Biochemist: The target is a nucleotidyltransferase domain-containing protein from a Dadabacteria bacterium, or possibly one domain of it: METVEAIDISSEQRGVLLALLKKHLPNTRVWVYGSRARFAAKKSSDLDMVVFAGSGQRRQVGDLREALEQSDLPFRVDLFVWDDMPERFREKIEGDHVTLVSPDH

The starting nanobody is: QVQLQESGGGLVQAGGSLRLSCAASGTFSSIEKMGWYRQAPGKEREFVAAIGSSGITNYADSVKGRFTISRDNAKNTVYLQMNSLKPEDTAVYYCAVVAYSSSGGYFLLYWGQGTQVTVSS

In silico complex, binder last:
Amino acid sequence: METVEAIDISSEQRGVLLALLKKHLPNTRVWVYGSRARFAAKKSSDLDMVVFAGSGQRRQVGDLREALEQSDLPFRVDLFVWDDMPERFREKIEGDHVTLVSPDH
Amino acid sequence: QVQLQESGGGLVQAGGSLRLSCAASGTFSSIEKMGWYRQAPGKEREFVAAIGSSGITNYADSVKGRFTISRDNAKNTVYLQMNSLKPEDTAVYYCAVVAYSSSGGYFLLYWGQGTQVTVSS
């Protein structure tokens, strides 16, 4: 059976994302959900991303959001902060995500 | 490498039940998600159910209320209890696992070989 990356993006696109995440939100957990998380229940062309940034990182999140908008990525990145999300959405995402960045790895 | 061993498929009459199992083995550091896809002849592979490491579940609308997914983290095994089976549930059911590959540095999606489920009218 064919093994594939669990996030539906190219290796070049992954490199761009990881570089921006390292620059703006180092050592920060990031999950991808929605249709680009393979083994997902719904379809979308955007990359849906949640970051586990703390309250003291609001400027860095804003800088990251702007950098993603200005990047060469061919899709929109919908970026949210975990603590800002309503509980109903958090429950759905916990069951339907793929880890992009883990500080433990 | 992650290896997936599926079992529990077979032939059953409409209204009946089957329980699928899938055990993950091999070299991996963590399993993030386990679940099932299915593919009927001439159709694309479709999502059935998934369960995350925290136990949160998701189901396709066509199986909600009839199928129940569960996992045993100690055994790295996922189960699919299929009740009130219909002929439209006839398909090859594939186990799928998202697990961290330390050699690759990312989470990978692994597939089983599939097990046939046939529901006769």
């Amino acid at each position: 059976m064919e093994t594939v990356e669990a996030i539906d993006i190219s290796s070049e696109q992954r490199g761009v994302l990881l570089a921006l995440l390292k620059k703006h939100l180092p050592n920060t957990r990031v999950w991808v959900y929605g249709s680009r998380a393979r083994f997902a229940a719904k379809k979308s062309s955007d990359l849906d991303m949640v970051v586990f940034a703390g309250s003291g990182q609001r400027r860095q999140v804003g800088d990251l959001r702007e950098a993603l908008e200005q990047s060469d990525l061919p899709f929109r990145v919908d970026l949210f902060v975990w603590d800002d999300m309503p509980e109903r959405f958090r429950e759905k995402i916990e069951g339907d995500h793929v880890t992009l960045v883990s500080p433990d790895h | 490498q992650v290896q997936l061993q599926e079992s529990g498929g077979g032939l059953v009459q409409a209204g009946g039940s089957l329980r699928l199992s899938c055990a993950a083995s091999g070299t991996f550091s963590s399993i993030e998600k386990m679940g099932w896809y299915r593919q009927a002849p001439g159709k694309e592979r479709e999502f059935v159910a998934a369960i995350g490491s925290s136990g949160i579940t998701n189901y396709a609308d066509s199986v909600k209320g009839r199928f129940t997914i569960s996992r045993d983290n100690a055994k790295n095994t996922v189960y699919l209890q299929m009740n009130s089976l219909k002929p439209e549930d006839t398909a090859v059911y594939y186990c799928a696992v998202v697990a961290y590959s330390s050699s690759g540095g990312y989470f990978l999606l692994y597939w089983g070989q599939g097990t046939q489920v046939t529901v006769s009218s």

How does it sit?

Structural biologist: Every structure and binding effect here is computed, not measured. Numbering runs sequentially along each chain, with no antibody scheme. The binder's CDR3 lies along the target's N-terminal stretch, where binder Phe107 and Leu109 form backbone hydrogen bonds with Ala6 and Val4. In CDR1, Glu32 hydrogen-bonds to target His97 and Thr99, and Lys33 forms a salt bridge with target Asp96. Binder Tyr37, Phe47, Ala50, Ala96 and Leu109 gather around target Phe39.

Biochemist: Taking that as the parent sequence, evaluate Ala50Asn in the binder.

Structural biologist: It is predicted to outperform the parent. Ala50, in CDR2, rests against target Phe39, whereas asparagine hydrogen-bonds to target Asp96. A neutral donor suits a carboxylate, which may outweigh the loss of binder Tyr106's contact with target Glu5. Asn50 is carried forward.

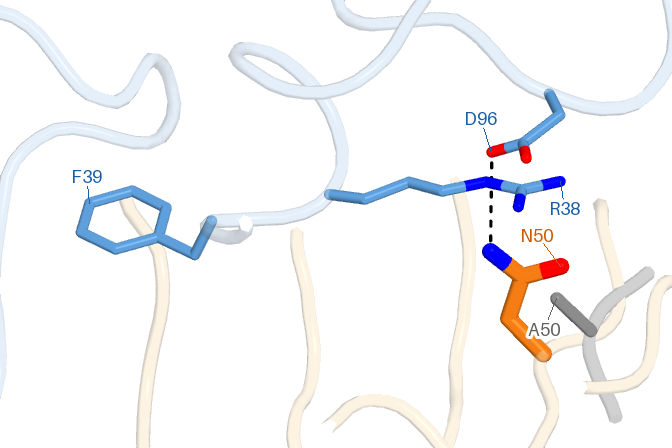
Ala50Asn beside target Arg38, Phe39 and Asp96, with the old side chain gray, the new one orange and target residues blue. Only one of the repeated predictions is pictured each time, with dashes for its possible hydrogen bonds; only those that persist from model to model count as bonds in the text.

Biochemist: Would Glu32Thr hurt the binder's grip?

Structural biologist: Yes, predicted binding weakens greatly, and no reliable pose emerges. Glu32 lies against target Val98 and hydrogen-bonds to both the side chain and backbone of Thr99. Threonine is probably too short to do the same.

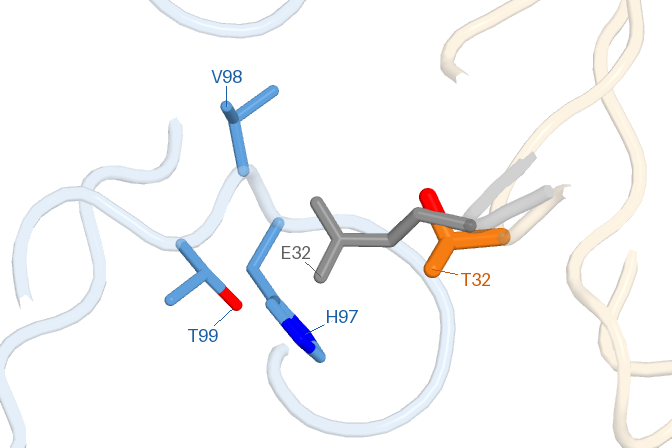
Glu32Thr, overlaid on the parent's pose, with target His97, Val98 and Thr99.

Biochemist: What's the verdict on Ile56Thr, Asn58Asp and Phe107His together?

Structural biologist: Very unfavourable in the prediction, with no dependable placement. In the parent, CDR2's Ile56 touches target Gly95 and Asn58 touches Asp96, while Phe107 covers target Thr99. Aspartate could repel Asp96, and the other substitutions reduce hydrophobic surface, but their effects can't be separated.

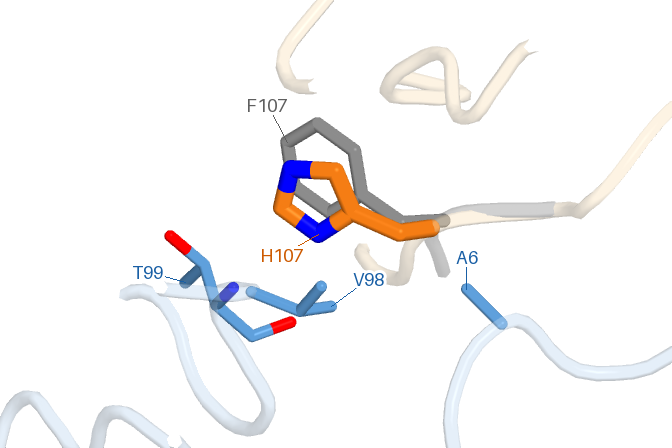
Phe107His with target Ala6, Val98 and Thr99.

Biochemist: Does Ile56Phe push affinity up or down?

Structural biologist: Neither direction, the model suggests. The ring keeps isoleucine's contact with target Gly95 and also reaches Lys92. Elsewhere, binder Glu32 gains a hydrogen bond to target His97, and binder Val98 meets the target's Val98. These additions bring no clear benefit, so Ile56 stays.

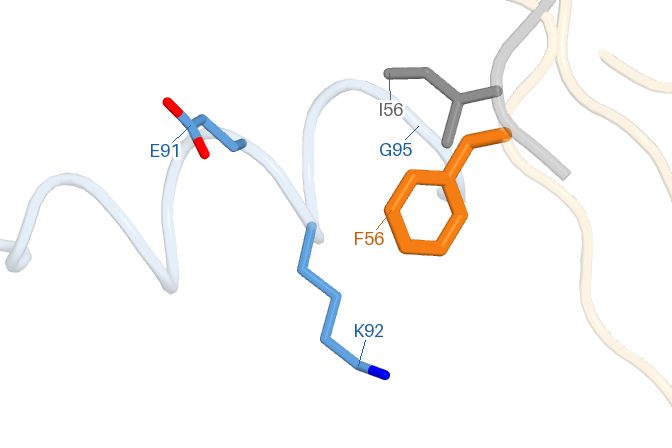
Ile56Phe with target Glu91, Lys92 and Gly95.

Biochemist: How does Leu109Tyr compare with the parent sequence?

Structural biologist: It is expected to underperform badly, and its position on the target becomes uncertain. Leu109 fits against target Val4 and Phe39 while its backbone pairs with Val4. A rigid, bulky ring may crowd that space and disturb the pairing.

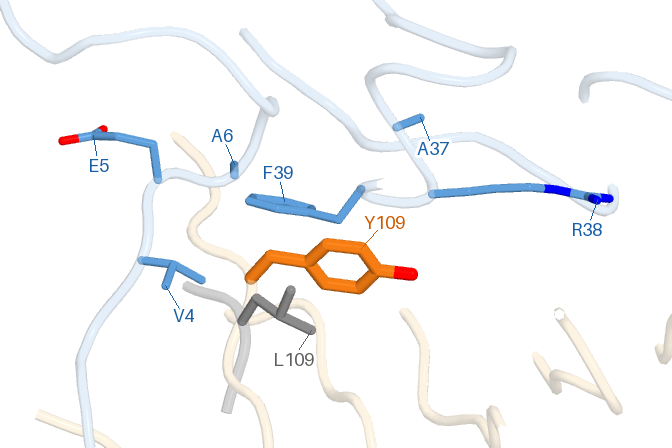
Leu109Tyr with target Val4, Glu5, Ala6, Ala37, Arg38 and Phe39.

Biochemist: Would Tyr106Arg with Phe107Tyr weaken the hold?

Structural biologist: No, predicted binding improves greatly. Tyr106 only grazes target Glu5 and Arg14. Arginine lies against both and forms a salt bridge with Glu5, though it brings a positive charge near Arg14. Tyr107 still covers target Thr99 but loses the backbone bond to Ala6. Binder Glu32 also engages target His97, and Leu108 gains contact with Glu5. The salt bridge is a plausible cause, but neither substitution is isolated. Both enter the parent sequence.

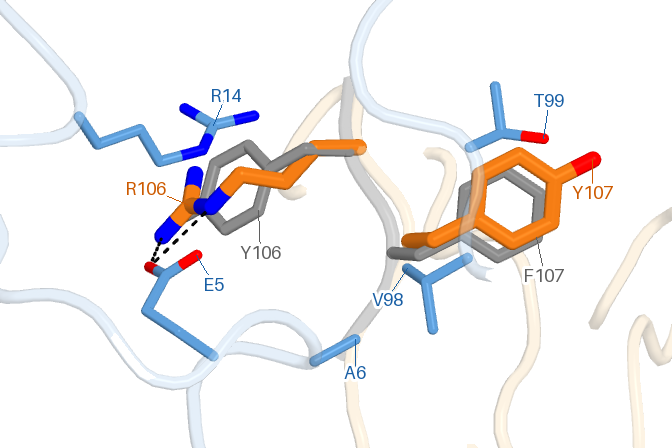
Tyr106Arg and Phe107Tyr with target Glu5, Ala6, Arg14, Val98 and Thr99.

Biochemist: And the verdict on Tyr107Trp?

Structural biologist: Unfavourable, with weaker computed binding. Tryptophan keeps tyrosine's contact with target Thr99, adds target Val98 and restores the backbone bond to Ala6. The contacts don't explain the decline, and Tyr107 stays.

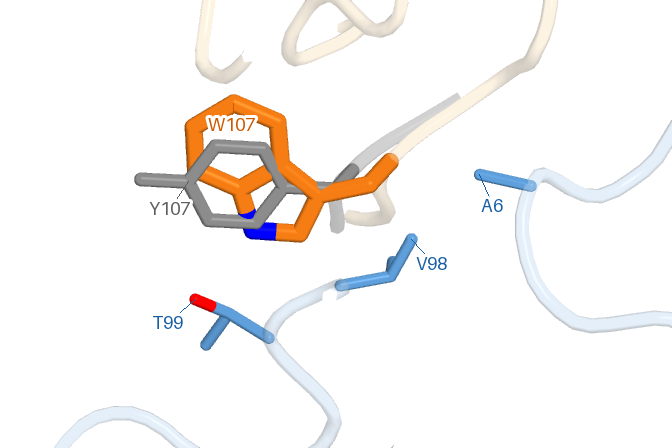
Tyr107Trp with target Ala6, Val98 and Thr99.

Biochemist: Which way do Lys33Thr, Ile56Thr and Asn58Ile move affinity?

Structural biologist: Far down, by prediction, leaving no trustworthy pose. Lys33 has a salt bridge with target Asp96 and a hydrogen bond to the Ala37 backbone, and threonine lacks its charge and reach. That loss could be costly, but the residues touching target Gly95 and Asp96 from CDR2 change too, so the cause remains open.

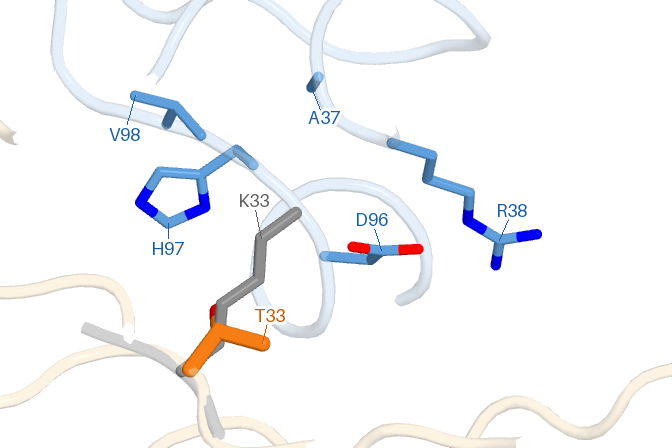
Lys33Thr, overlaid on the parent's pose, with target Ala37, Arg38, Asp96, His97 and Val98.

Biochemist: Evaluate Glu32Asp against the parent sequence.

Structural biologist: It probably falls far short, as the model finds no convincing arrangement. Aspartate keeps the charge but is one methylene shorter. The hydrogen bonds to target His97 and Thr99 apparently depend on glutamate's reach.

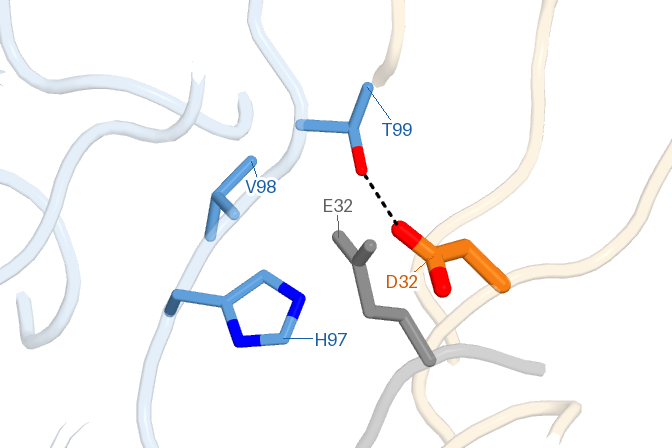
Glu32Asp with target His97, Val98 and Thr99.

Biochemist: Would a mutant with Asn50Asp, Ile56Lys and Leu108Tyr lose grip?

Structural biologist: Yes, a large loss is predicted. Asp50 replaces the hydrogen bond to target Asp96 with a like charge beside it. Lys56 still touches target Gly95, and Tyr108 adds Val4 to leucine's contacts with target Thr3 and Glu5. Binder Tyr107 regains its backbone bond to Ala6, while Glu32 packs less on His97. Repulsion is a reasonable suspect, though the other substitutions may contribute.

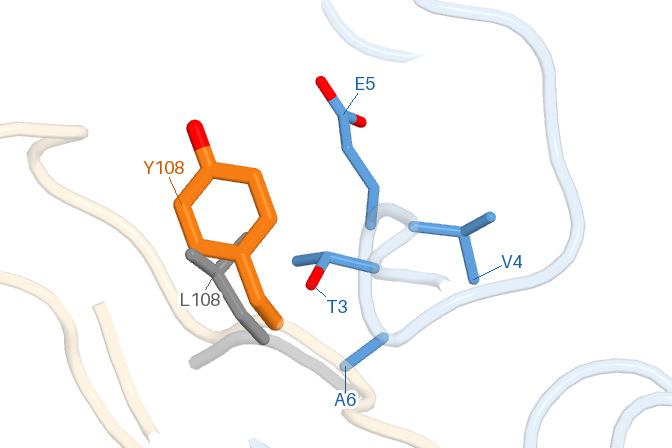
Leu108Tyr with target Thr3, Val4, Glu5 and Ala6.

Biochemist: What's the verdict on Leu109Ala?

Structural biologist: Favourable: modelled binding improves. Alanine gives up leucine's packing against target Val4 but keeps the backbone bond to it, and still touches Ala6 and Phe39. The binder's framework residues Tyr37 and Trp111 now reach Phe39 too. Together with the tyrosine mutant, this suggests that less bulk here lets the surfaces settle closer. Ala109 joins the parent sequence.

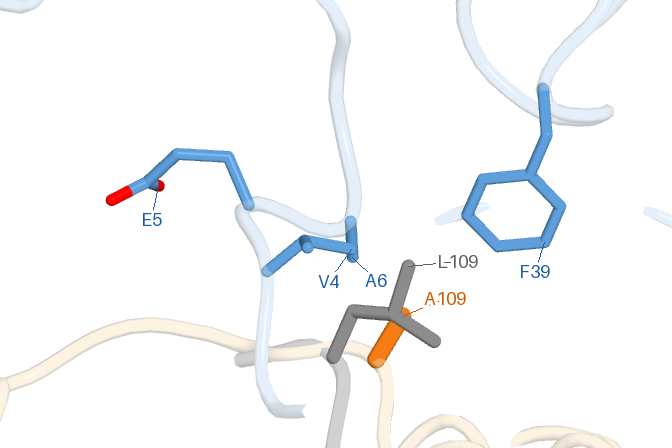
Leu109Ala with target Val4, Glu5, Ala6 and Phe39.

Biochemist: I'd welcome your opinion on whether Ser54Asn raises or lowers affinity.

Structural biologist: Neither, going by the prediction. Ser54, in CDR2, just brushes target Glu94, and asparagine brushes Glu94 and Gly95. The position seems too peripheral for this exchange to matter, so serine stays.

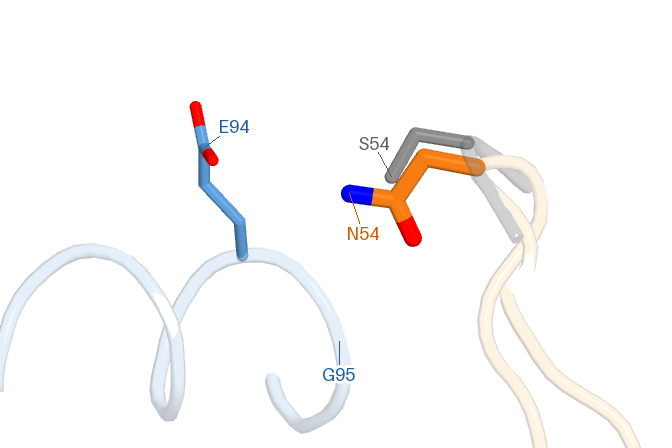
Ser54Asn with target Glu94 and Gly95.

Biochemist: How does Arg106Glu measure up?

Structural biologist: It is predicted to underperform the parent by a wide margin. Glutamate forms a salt bridge with target Arg14, but now faces Glu5 with a like charge, and binder Leu108 loses its contact with Glu5. Of these two opposite charges on the target, Glu5 appears to be the one to complement.

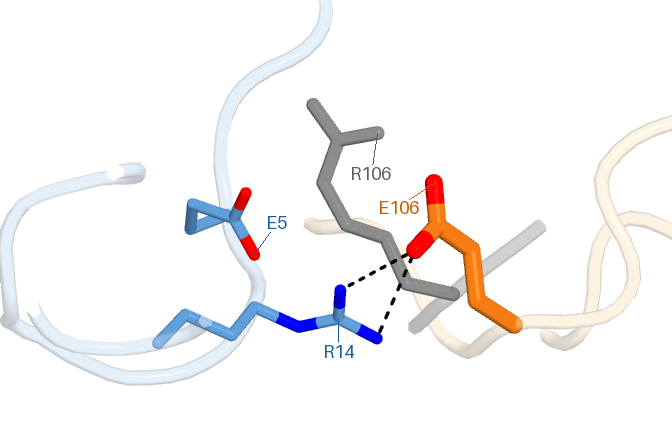
Arg106Glu with target Glu5 and Arg14.

Biochemist: Would Glu32Ile with Asn58Lys hurt?

Structural biologist: Yes, severely in the model, which yields no credible pose. Isoleucine's side chain cannot replace the hydrogen bonds to target His97 and Thr99. Asn58 only skims target Arg38, Lys92, Gly95 and Asp96. The earlier Glu32 mutants make that position the likelier cause, without clearing Lys58.

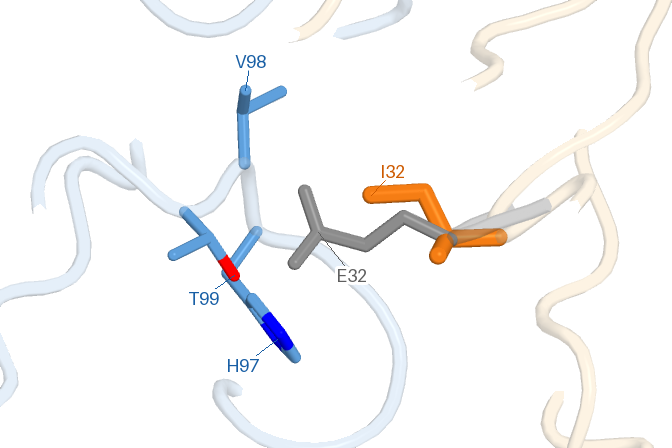
Glu32Ile with target His97, Val98 and Thr99.

Biochemist: Your verdict on Ser54Gly, Ile56Ala and Gly104Val?

Structural biologist: Favourable, with stronger predicted binding. Gly54 loses serine's faint touch on target Glu94, and Ala56 keeps Glu94 but releases Gly95. Position 104, in CDR3, makes no lasting contact before or after. Binder Asn58 gains a hydrogen bond to the backbone of target Lys92, and Lys33 packs against Asp96, while Arg106 packs less on Glu5. A slimmer CDR2 may seat better, but no single substitution can take the credit. All three are kept.

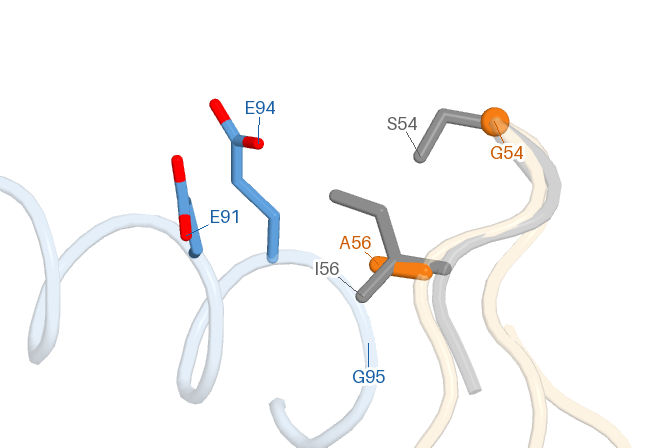
Ser54Gly and Ile56Ala with target Glu91, Glu94 and Gly95.

Biochemist: Does the binder's Val98Lys send affinity up or down?

Structural biologist: Sharply down, the calculation says, with no well-defined pose. This CDR3 valine nestles against target Ala6 and the target's own Val98. A long, charged side chain is probably hard to bury in that nonpolar patch.

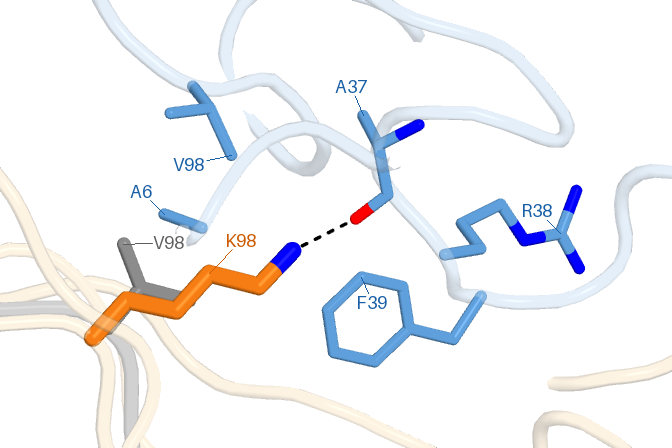
Binder Val98Lys with target Ala6, Ala37, Arg38, Phe39 and Val98.

Biochemist: Evaluate Leu108Tyr on its own.

Structural biologist: It probably underperforms the parent. Tyrosine keeps leucine's contacts with target Thr3 and Glu5, adds Val4 and hydrogen-bonds to Glu5, so the contacts offer no clear reason. It may also have contributed to the loss in the earlier triple mutant, though that had a different parent. Leu108 stays.

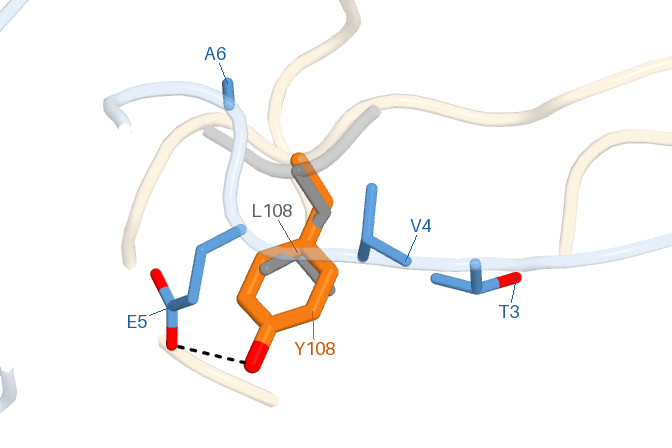
Leu108Tyr with target Thr3, Val4, Glu5 and Ala6.

Biochemist: Which design is best overall?

Structural biologist: The one carrying Ala50Asn, Ser54Gly, Ile56Ala, Gly104Val, Tyr106Arg, Phe107Tyr and Leu109Ala. It is predicted to bind far better than the start, with a confidently modelled interface: QVQLQESGGGLVQAGGSLRLSCAASGTFSSIEKMGWYRQAPGKEREFVANIGSGGATNYADSVKGRFTISRDNAKNTVYLQMNSLKPEDTAVYYCAVVAYSSSVGRYLAYWGQGTQVTVSS

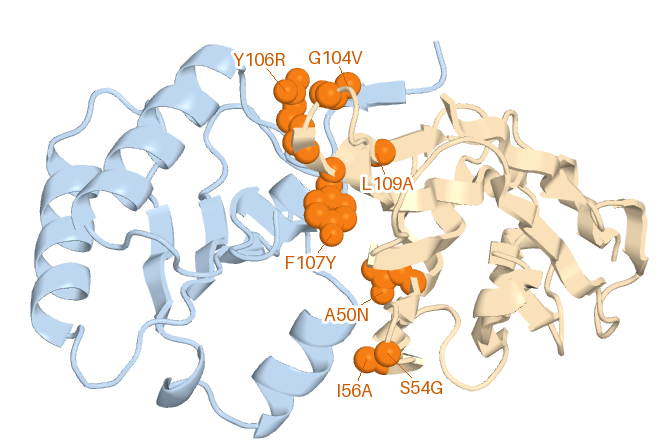
The whole final complex, with the target pale blue, the binder pale orange and side chains that differ from the start as orange spheres.

Biochemist: So what does this target want from a binder?

Structural biologist: The predictions favour polar partners along target Asp96 to Thr99: a full-length glutamate at binder position 32 for His97 and Thr99, with Lys33 and a neutral Asn50 for Asp96. Along the target's N-terminal stretch, they favour Arg106 facing Glu5, leucine at 108, and a small residue at 109 that pairs with the Val4 backbone and leaves the framework room around Phe39. Binder Val98 suits the nonpolar patch, and Tyr107 covers target Thr99. Positions 54 and 56 seem more forgiving, and are small in the best design.

They disfavour shortening Glu32, putting lysine at 98 and placing acids beside target Glu5 or, less certainly, Asp96. They also disfavour tryptophan at 107 and tyrosine at 108 or 109, even where the larger ring makes more contacts.